Side-chain replacements in a minibinder against a DjlA N-terminal domain-containing protein

The binder covers a largely helical surface where acidic side chains lie among hydrophobic ones, bordered by loops. This surface belongs to a co-chaperone DjlA N-terminal domain-containing protein from Gammaproteobacteria.

Target sequence: MKTETLDVIVKIAACVCGKDGIISQMEEESIYNTITSKSSNYTLEFFNKAIDDFFDENLQLEDYLEKVKILGIHEFVIYLCEVSASADGLDIKENIALNKVKLILGDKL

Starting binder, 72 residues: PSEEEKKEEYIERKANEVIEFILKNKNDPDWYKKAKEMIKKIKKEAGKMTQIEAYLLRRAMQVQYVIRKEQQ

Computed backbone of the complex, before any changes:
């Protein structure tokens, strides 16, 4: 999977986890570990830049989802968001964001 | 105390300085740009950062993000 695609996937997970602009250390570690278990060429330096860019870009979850909607990776994106948001307990805002990911990316099961 | 622990403490202190700057100067129309430059300088001085070091600095970016959203 291309690094540019992985950067967007990280940002999607950041949107889901980042209620009110805060992503916990446990959530960040979960995102990183899940991404690198899938793609061994994704470095910590790439991850740190992607997360930093997420906070600087101030885009909406929908904006990032449109970038990957046609790539056929929705199962991995949904899985990553579920695992990372649940890392320290899934709250209501995170659950709402997760359902939005499933709605936009999932056309069926 | 290891060299890694000393670097973590340094980065945490620098991140707190940025946070204090933001909270003190959020009514300055240039505050966002100035905070961004402060963070850029810290990254340059820190070089390669571990996951925890990057997280500590990212606290300042999170404050920057929250304040920016409140002003929009």
């Amino acid at each position: 999977m291309k690094t540019e695609t992985l950067d967007v996937i990280v940002k999607i997970a950041a949107c889901v986890c980042g209620k009110d602009g805060i992503i916990s250390q446990m959530e960040e570690e979960s995102i990183y570990n899940t991404i690198t278990s899938k793609s061994s060429n994704y470095t910590l330096e790439f991850f740190n830049k992607a997360i930093d860019d997420f906070f600087d870009e101030n885009l909406q979850l929908e904006d990032y989802l449109e970038k990957v909607k046609i790539l056929g990776i929705h199962e991995f994106v949904i899985y990553l968001c579920e695992v990372s948001a649940s890392a320290d307990g899934l709250d209501i805002k995170e659950n709402i964001a997760l359902n939005k990911v499933k709605l936009i990316l999932g056309d069926k099961l | 105390p290891s060299e890694e622990e000393k670097k973590e403490e340094y980065i945490e202190r620098k991140a707190n300085e940025v946070i204090e700057f933001i909270l003190k100067n959020k009514n300055d129309p240039d505050w966002y740009k100035k905070a961004k430059e402060m963070i850029k300088k810290i990254k340059k001085e820190a070089g390669k950062m571990t996951q925890i070091e990057a997280y500590l600095l990212r606290r300042a970016m999170q404050v920057q993000y929250v304040i920016r959203k409140e002003q929009q």

The binder's third helix supplies most of the interface, while its second helix reaches the target's Asp52 and Asp56. Every structure and effect described here is computed rather than measured. Each trial alters the working design, meaning the best binder so far, and is compared with it.

Trial 1 makes Lys36Gly/Lys48Gln/Tyr55Trp. The lysines pair with the target's Asp56 and Glu45, respectively, and the tyrosine rests against its Gln25 and Glu28. By prediction, this is probably a worse binder. No reliable binding arrangement emerges; losing the salt bridges may be responsible, as may placing a flexible glycine in a helix.

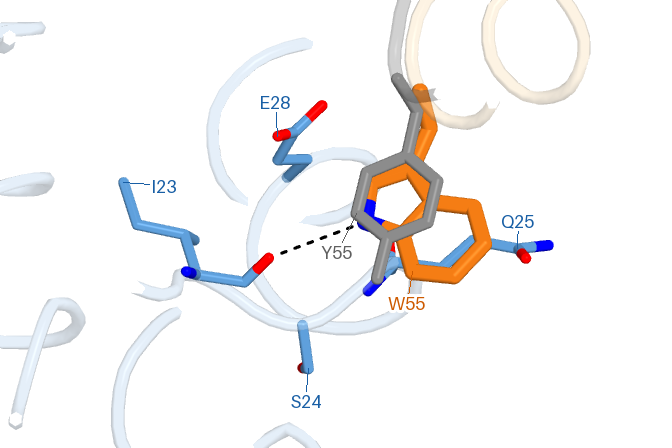
Tyr55Trp near target Ile23, Ser24, Gln25 and Glu28, with the old side chain gray, the new one orange and target residues blue. The close-ups each come from a single predicted structure, whose polar contacts are dashed; only those that persist from model to model count as bonds in the text.

Trial 2 makes Lys43Ala/Lys69Val. Binder Lys43 forms a salt bridge with target Asp52, while Lys69 only grazes the target's Asn58 and Gln60. The predicted outcome is a loss of affinity. The variant cannot be placed with confidence, and the missing charge pair is a plausible cause.

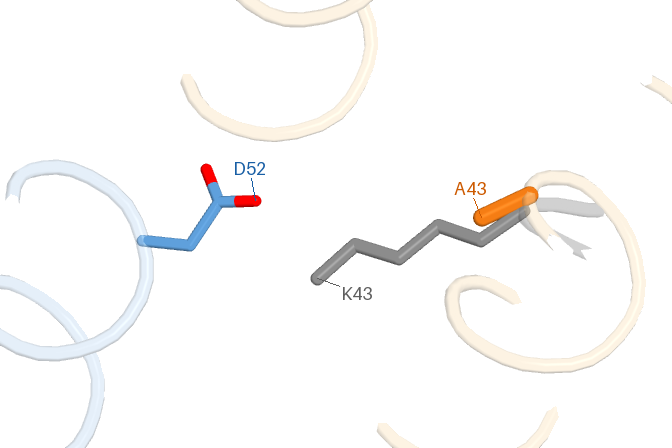
Lys43Ala beside target Asp52, with the variant laid onto the earlier design's pose.

For trial 3, consider Gln51Leu/Tyr55Trp/Gln62Ser. On the target, the first glutamine touches Glu29 and Leu44, the tyrosine Gln25 and Glu28, and the second glutamine Phe55. The combination tends to improve predicted binding greatly and becomes the working design. Binder Leu51 additionally reaches target Tyr32 and Phe47. Binder Trp55 lies along target Ser24, Gln25 and Glu28, and Trp55 and Ser62 hydrogen-bond to the target backbone at Ile23 and Gly21, respectively. Fuller hydrophobic packing and anchoring to the loop probably share the credit.

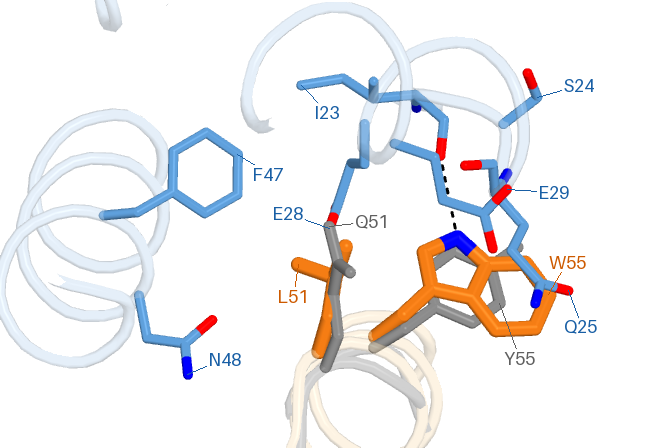
Gln51Leu/Tyr55Trp among target Ile23, Gln25, Glu28, Glu29 and Phe47.

Trial 4 makes Lys43Val, replacing the lysine paired with target Asp52. The modelled result is probably a worse binder. Valine finds no lasting contact, and binder Met49 and Ala54 lose theirs with target Asn48. New contacts near the binder's C-terminus apparently cannot make up for the salt bridge.

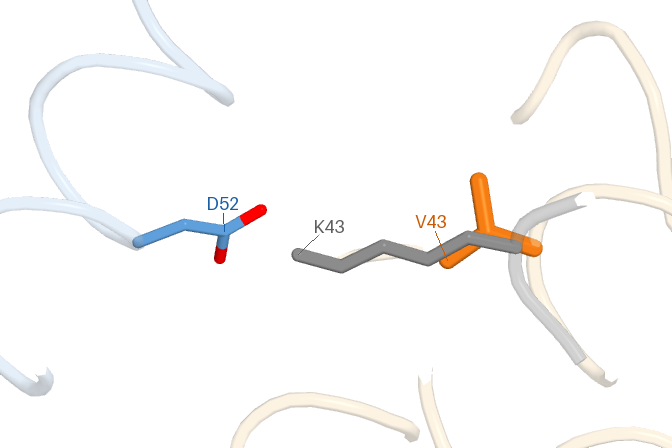
Lys43Val beside target Asp52.

Trial 5 makes Leu51His, where leucine sits among the target's Glu29, Tyr32, Leu44 and Phe47. A large loss of affinity is predicted. Histidine keeps these neighbours except Glu29, suggesting that a polar ring suits this mostly hydrophobic patch poorly even when it reaches it.

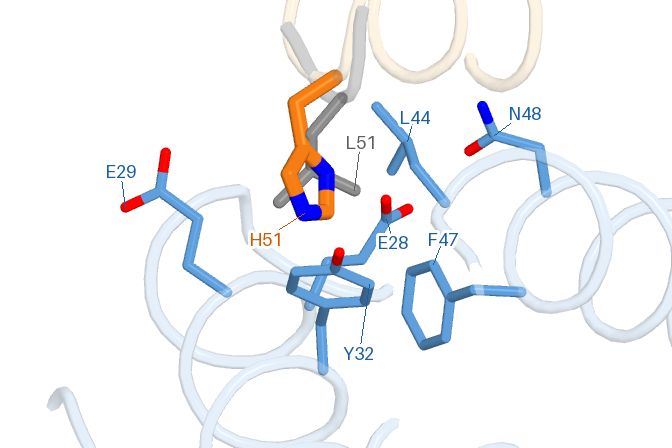
Leu51His among target Glu29, Tyr32, Leu44 and Phe47.

For trial 6, consider Lys43Tyr/Ser62Leu, which replaces the partners of target Asp52 and the Gly21 backbone. The pair tends to worsen predicted binding sharply. The binder's placement becomes uncertain, perhaps because tyrosine cannot form the salt bridge and leucine lacks serine's hydroxyl and small size.

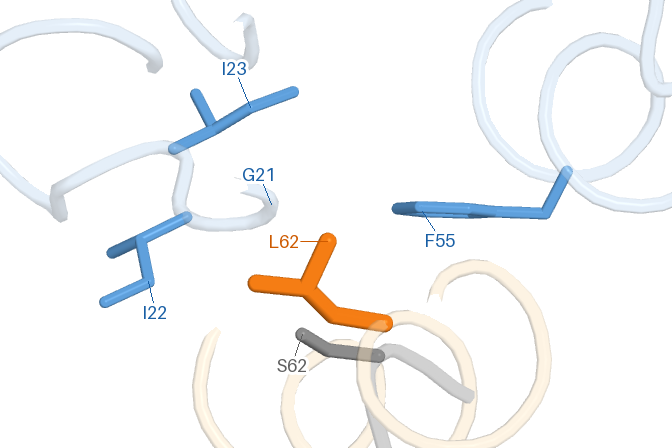
Ser62Leu near target Gly21, Ile22, Ile23 and Phe55.

Trial 7 makes Lys36Leu/Lys43Arg/Trp55Phe. The old residues bond to the target's Asp56, Asp52 and Ile23 backbone, in that order. The prediction is that this probably binds worse. Arginine preserves its salt bridge, but leucine hardly reaches Asp56, and phenylalanine keeps the packing without the hydrogen bond, having no ring NH. Either loss could account for the result.

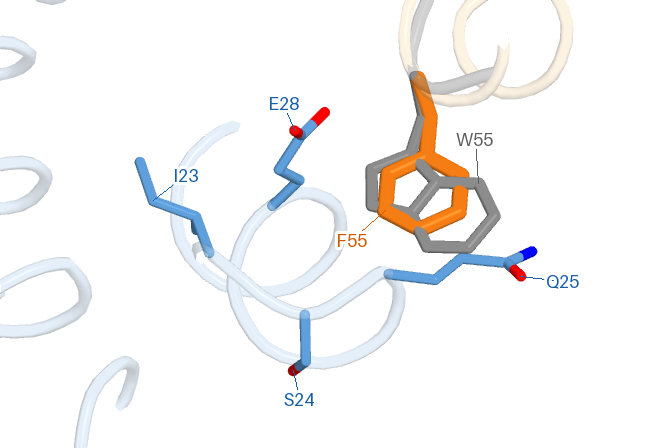
Trp55Phe near target Ile23, Ser24, Gln25 and Glu28.

Trial 8 makes Arg58Leu. This arginine bridges the target's Glu28 and Asp52, hydrogen-bonds to its Asn48 and lies against its Ile51 and Phe55. The computed outcome is a large loss of affinity. No dependable complex results, probably because leucine offers hydrophobic surface without the reach or charge to span the acids.

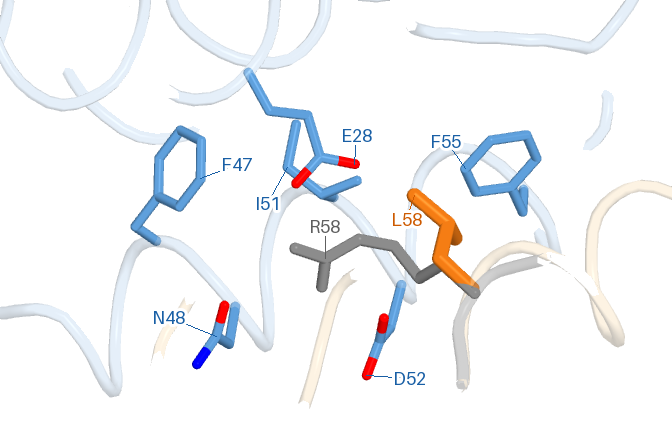
Arg58Leu laid onto the earlier design's pose, near target Glu28, Asn48, Ile51, Asp52 and Phe55.

For trial 9, take Leu51Gln/Arg58Leu, which alters both the leucine at target Tyr32 and Phe47 and the arginine between target Glu28 and Asp52. It tends to make modelled binding much worse. The geometry is again unresolved, and since Arg58Leu is so damaging alone, the glutamine's share is unknown.

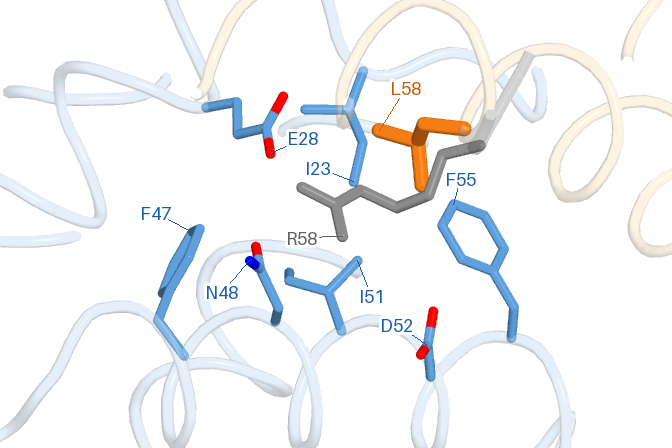
Arg58Leu among target Glu28, Asn48, Ile51, Asp52 and Phe55.

Trial 10 makes Tyr32Phe/Lys48Asp/Ile52Val. The binder's own Tyr32 hydrogen-bonds to target Asp56, its Lys48 leans on target Glu45, and its Ile52 brushes target Gln25. As computed, this is probably a worse binder. Valine keeps the faint contact, while phenylalanine and aspartate disengage. The missing hydroxyl and an acid placed near Glu45 are both plausible causes.

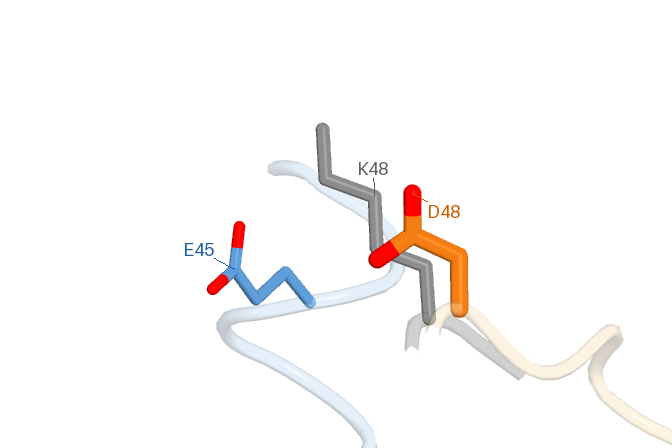
Lys48Asp beside target Glu45.

Trial 11 makes Met61Leu, where methionine lies against target Asp52 and Phe55. The predicted outcome is a gain of affinity, and the replacement is kept. Leucine touches the same residues, so the contacts do not explain the gain; a less flexible side chain may cost less to hold in place.

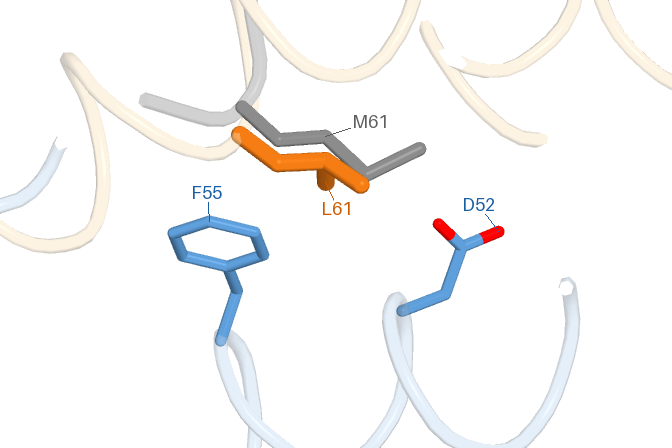
Met61Leu beside target Asp52 and Phe55.

For trial 12, consider Ala54Asn/Trp55Arg/Arg58His. On the target, alanine touches Asn48, tryptophan covers Ile23 to Gln25 and Glu28, and arginine bridges Glu28 and Asp52. The set tends to worsen predicted binding greatly. Binder Arg55 takes over the bridge to target Glu28, while Asn54 and His58 hydrogen-bond to target Asp52. These polar contacts seem a poor substitute for a broad indole ring and an arginine spanning both acids.

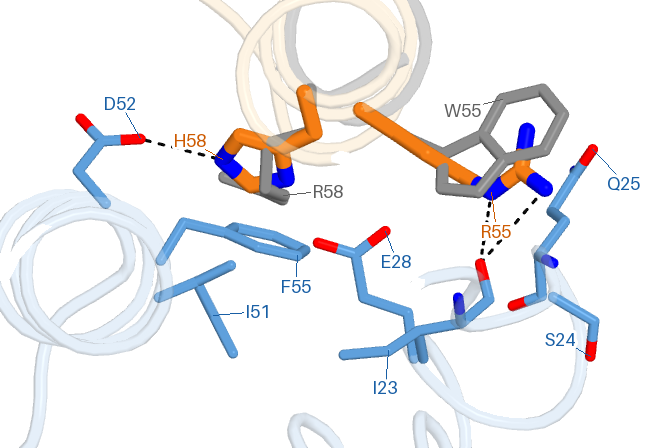
Trp55Arg/Arg58His near target Ile23, Glu28, Ile51, Asp52 and Phe55.

Trial 13 makes Ser62Gln, restoring the starting residue where serine bonds to the backbone of target Gly21. The variant is probably a worse binder, by prediction. Glutamine rests on target Phe55 and the hydrogen bond disappears. This isolated reversal suggests that serine contributes to the gain in trial 3.

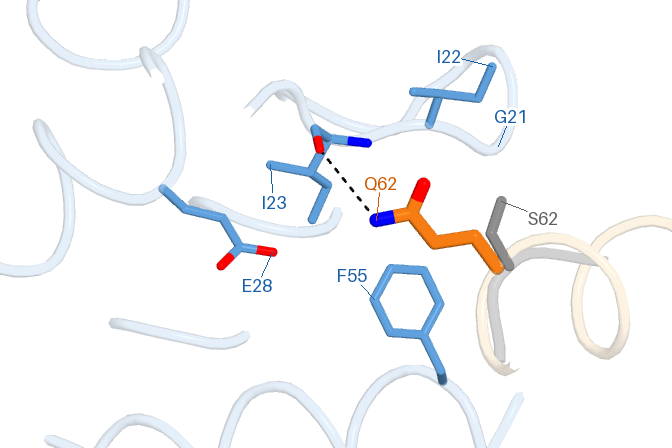
Ser62Gln near target Gly21, Ile22, Ile23 and Phe55.

Trial 14 makes Gln64Arg/Lys69Thr. The glutamine only skims target Asp56, and the lysine target Asn58 and Gln60. A loss of affinity is expected. Arginine scarcely meets target Phe55, and threonine holds no contact. The cost may be indirect, since binder Leu61 loses its packing and Ser62 its hydrogen bond.

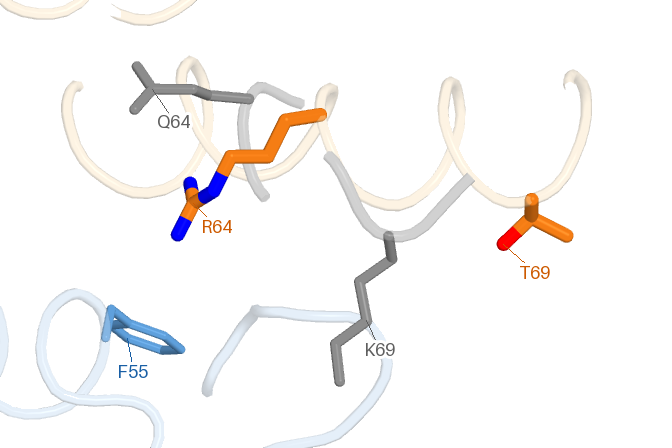
Gln64Arg/Lys69Thr near target Phe55, with the old binder laid onto the new pose.

For trial 15, take Met49Ile/Leu51His/Ala54Arg. Methionine lightly touches target Leu44 and Asn48, leucine occupies the hydrophobic patch, and alanine sits against target Asn48. Together the replacements tend to weaken computed binding severely. No trustworthy arrangement is found. Histidine is already unfavorable alone, and arginine may add crowding.

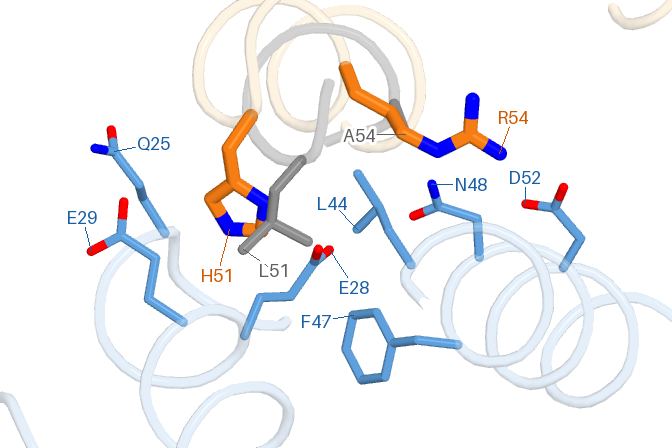
Leu51His/Ala54Arg near target Glu29, Leu44, Phe47, Asn48 and Asp52.

Trial 16 makes Tyr10Trp/Ile11Val in the binder's first helix, where neither residue has a persistent target contact. The modelled result is probably a better binder, and both replacements carry forward. The new residues also stay off the target, so contacts offer no explanation; an effect on the binder's own fold is possible.

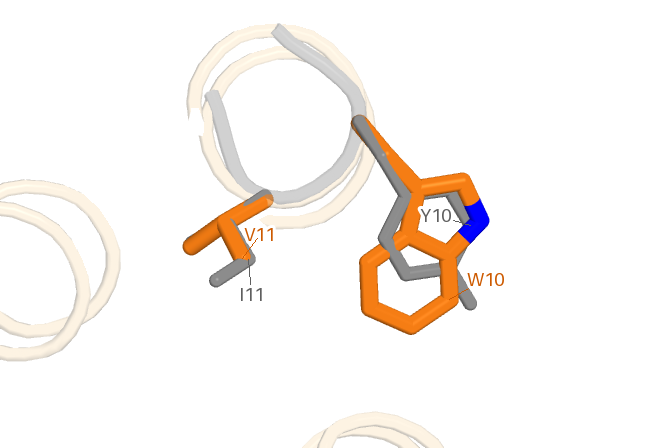
Tyr10Trp/Ile11Val, with no target residue close enough to be drawn.

Trial 17 makes Ile52Thr/Glu53Gln/Arg59Gln. Isoleucine brushes target Gln25, and the others have no regular partner on the target. The predicted outcome is a large loss of affinity. Threonine hydrogen-bonds to Gln25, but binder Leu61 and Ser62 lose their packing and backbone bond, respectively. Removing the charged residues may change how the helix sits.

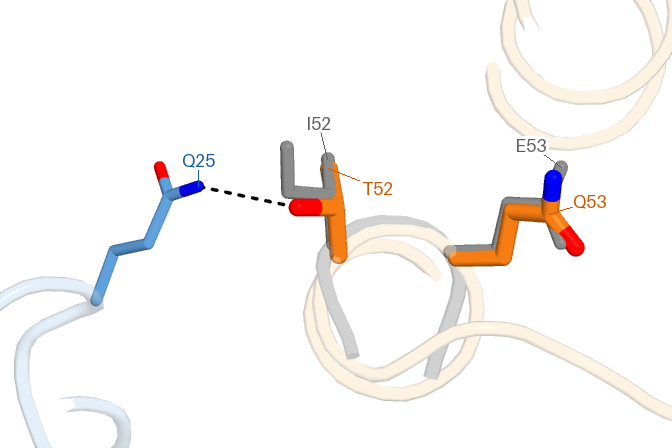
Ile52Thr/Glu53Gln near target Gln25.

For trial 18, consider Lys48Leu/Thr50Ser/Gln64Asn. Lysine now just reaches target Glu45, threonine grazes target Leu44 and Asn48, and glutamine bonds to the backbone of target Phe55. The set tends to worsen predicted binding sharply. The faint loop contacts persist, but asparagine loses the bond and binder Lys69 leaves target Asn58. These changes only partly explain so large an effect.

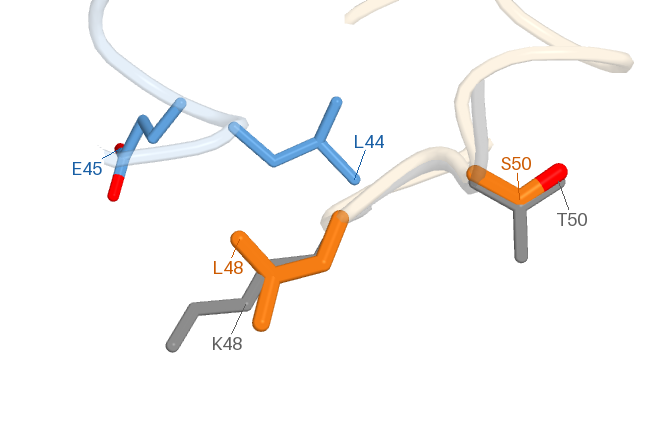
Lys48Leu/Thr50Ser near target Leu44 and Glu45.

Trial 19 makes Ile52Thr/Ala54Gly/Gln64Met. On the target, isoleucine brushes Gln25, alanine rests on Asn48, and glutamine bonds to the Phe55 backbone. By prediction this is probably a better binder, and it becomes the working design. Threonine hydrogen-bonds to Gln25, glycine hardly touches Asn48, and methionine has no stable contact. The backbone of binder Met49 regains a bond to target Asn48, and binder Arg58 adds packing against target Glu28. Glycine may permit a closer fit, but no replacement is isolated, and the same threonine accompanies the loss in trial 17.

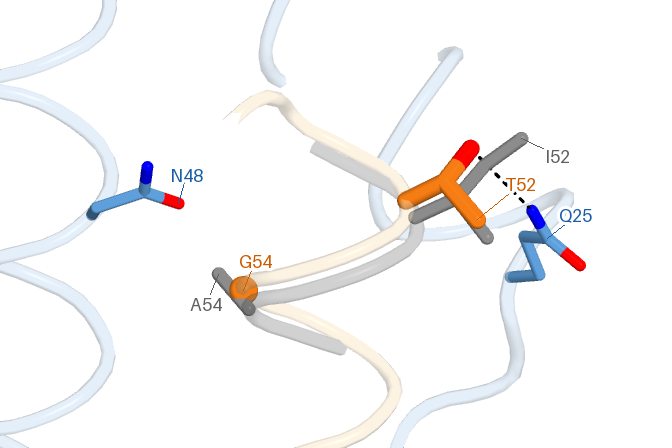
Ile52Thr/Ala54Gly near target Gln25 and Asn48.

This design is the best overall and is predicted to bind far better than the start. It carries Tyr10Trp/Ile11Val/Gln51Leu/Ile52Thr/Ala54Gly/Tyr55Trp/Met61Leu/Gln62Ser/Gln64Met, and its interface is modelled with confidence.

Final binder: PSEEEKKEEWVERKANEVIEFILKNKNDPDWYKKAKEMIKKIKKEAGKMTLTEGWLLRRALSVMYVIRKEQQ

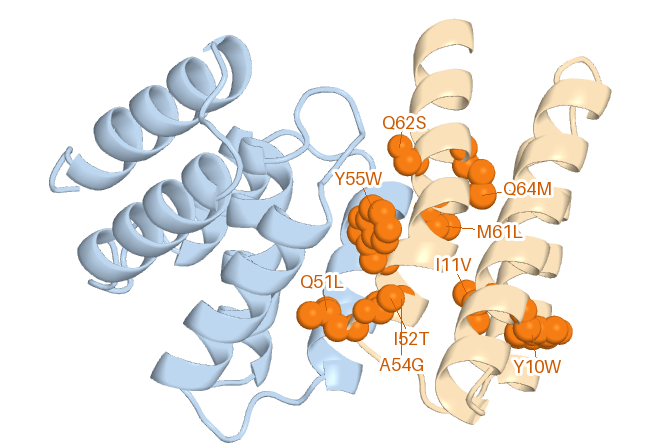
The whole final complex, with the target pale blue, the binder pale orange and side chains that differ from the start as orange spheres.

The predictions favor an interface carried by binder positions 51, 55, 58, 61 and 62. Single replacements support leucine at 51 for the patch around target Tyr32, Leu44 and Phe47, arginine at 58 between target Glu28 and Asp52, leucine at 61 against target Phe55, and serine at 62 for the target's Gly21 backbone. They also support binder Lys43 opposite target Asp52. Evidence from combinations favors tryptophan at 55, which both packs and donates a hydrogen bond, and keeping binder Tyr32 and Lys36 beside target Asp56. The replacements at binder positions 10, 11, 52, 54 and 64 are supported only in their groups. The predictions argue against removing the positive charges facing target Asp52, putting a polar ring on the hydrophobic patch, or lengthening the small side chain that meets the target's loop.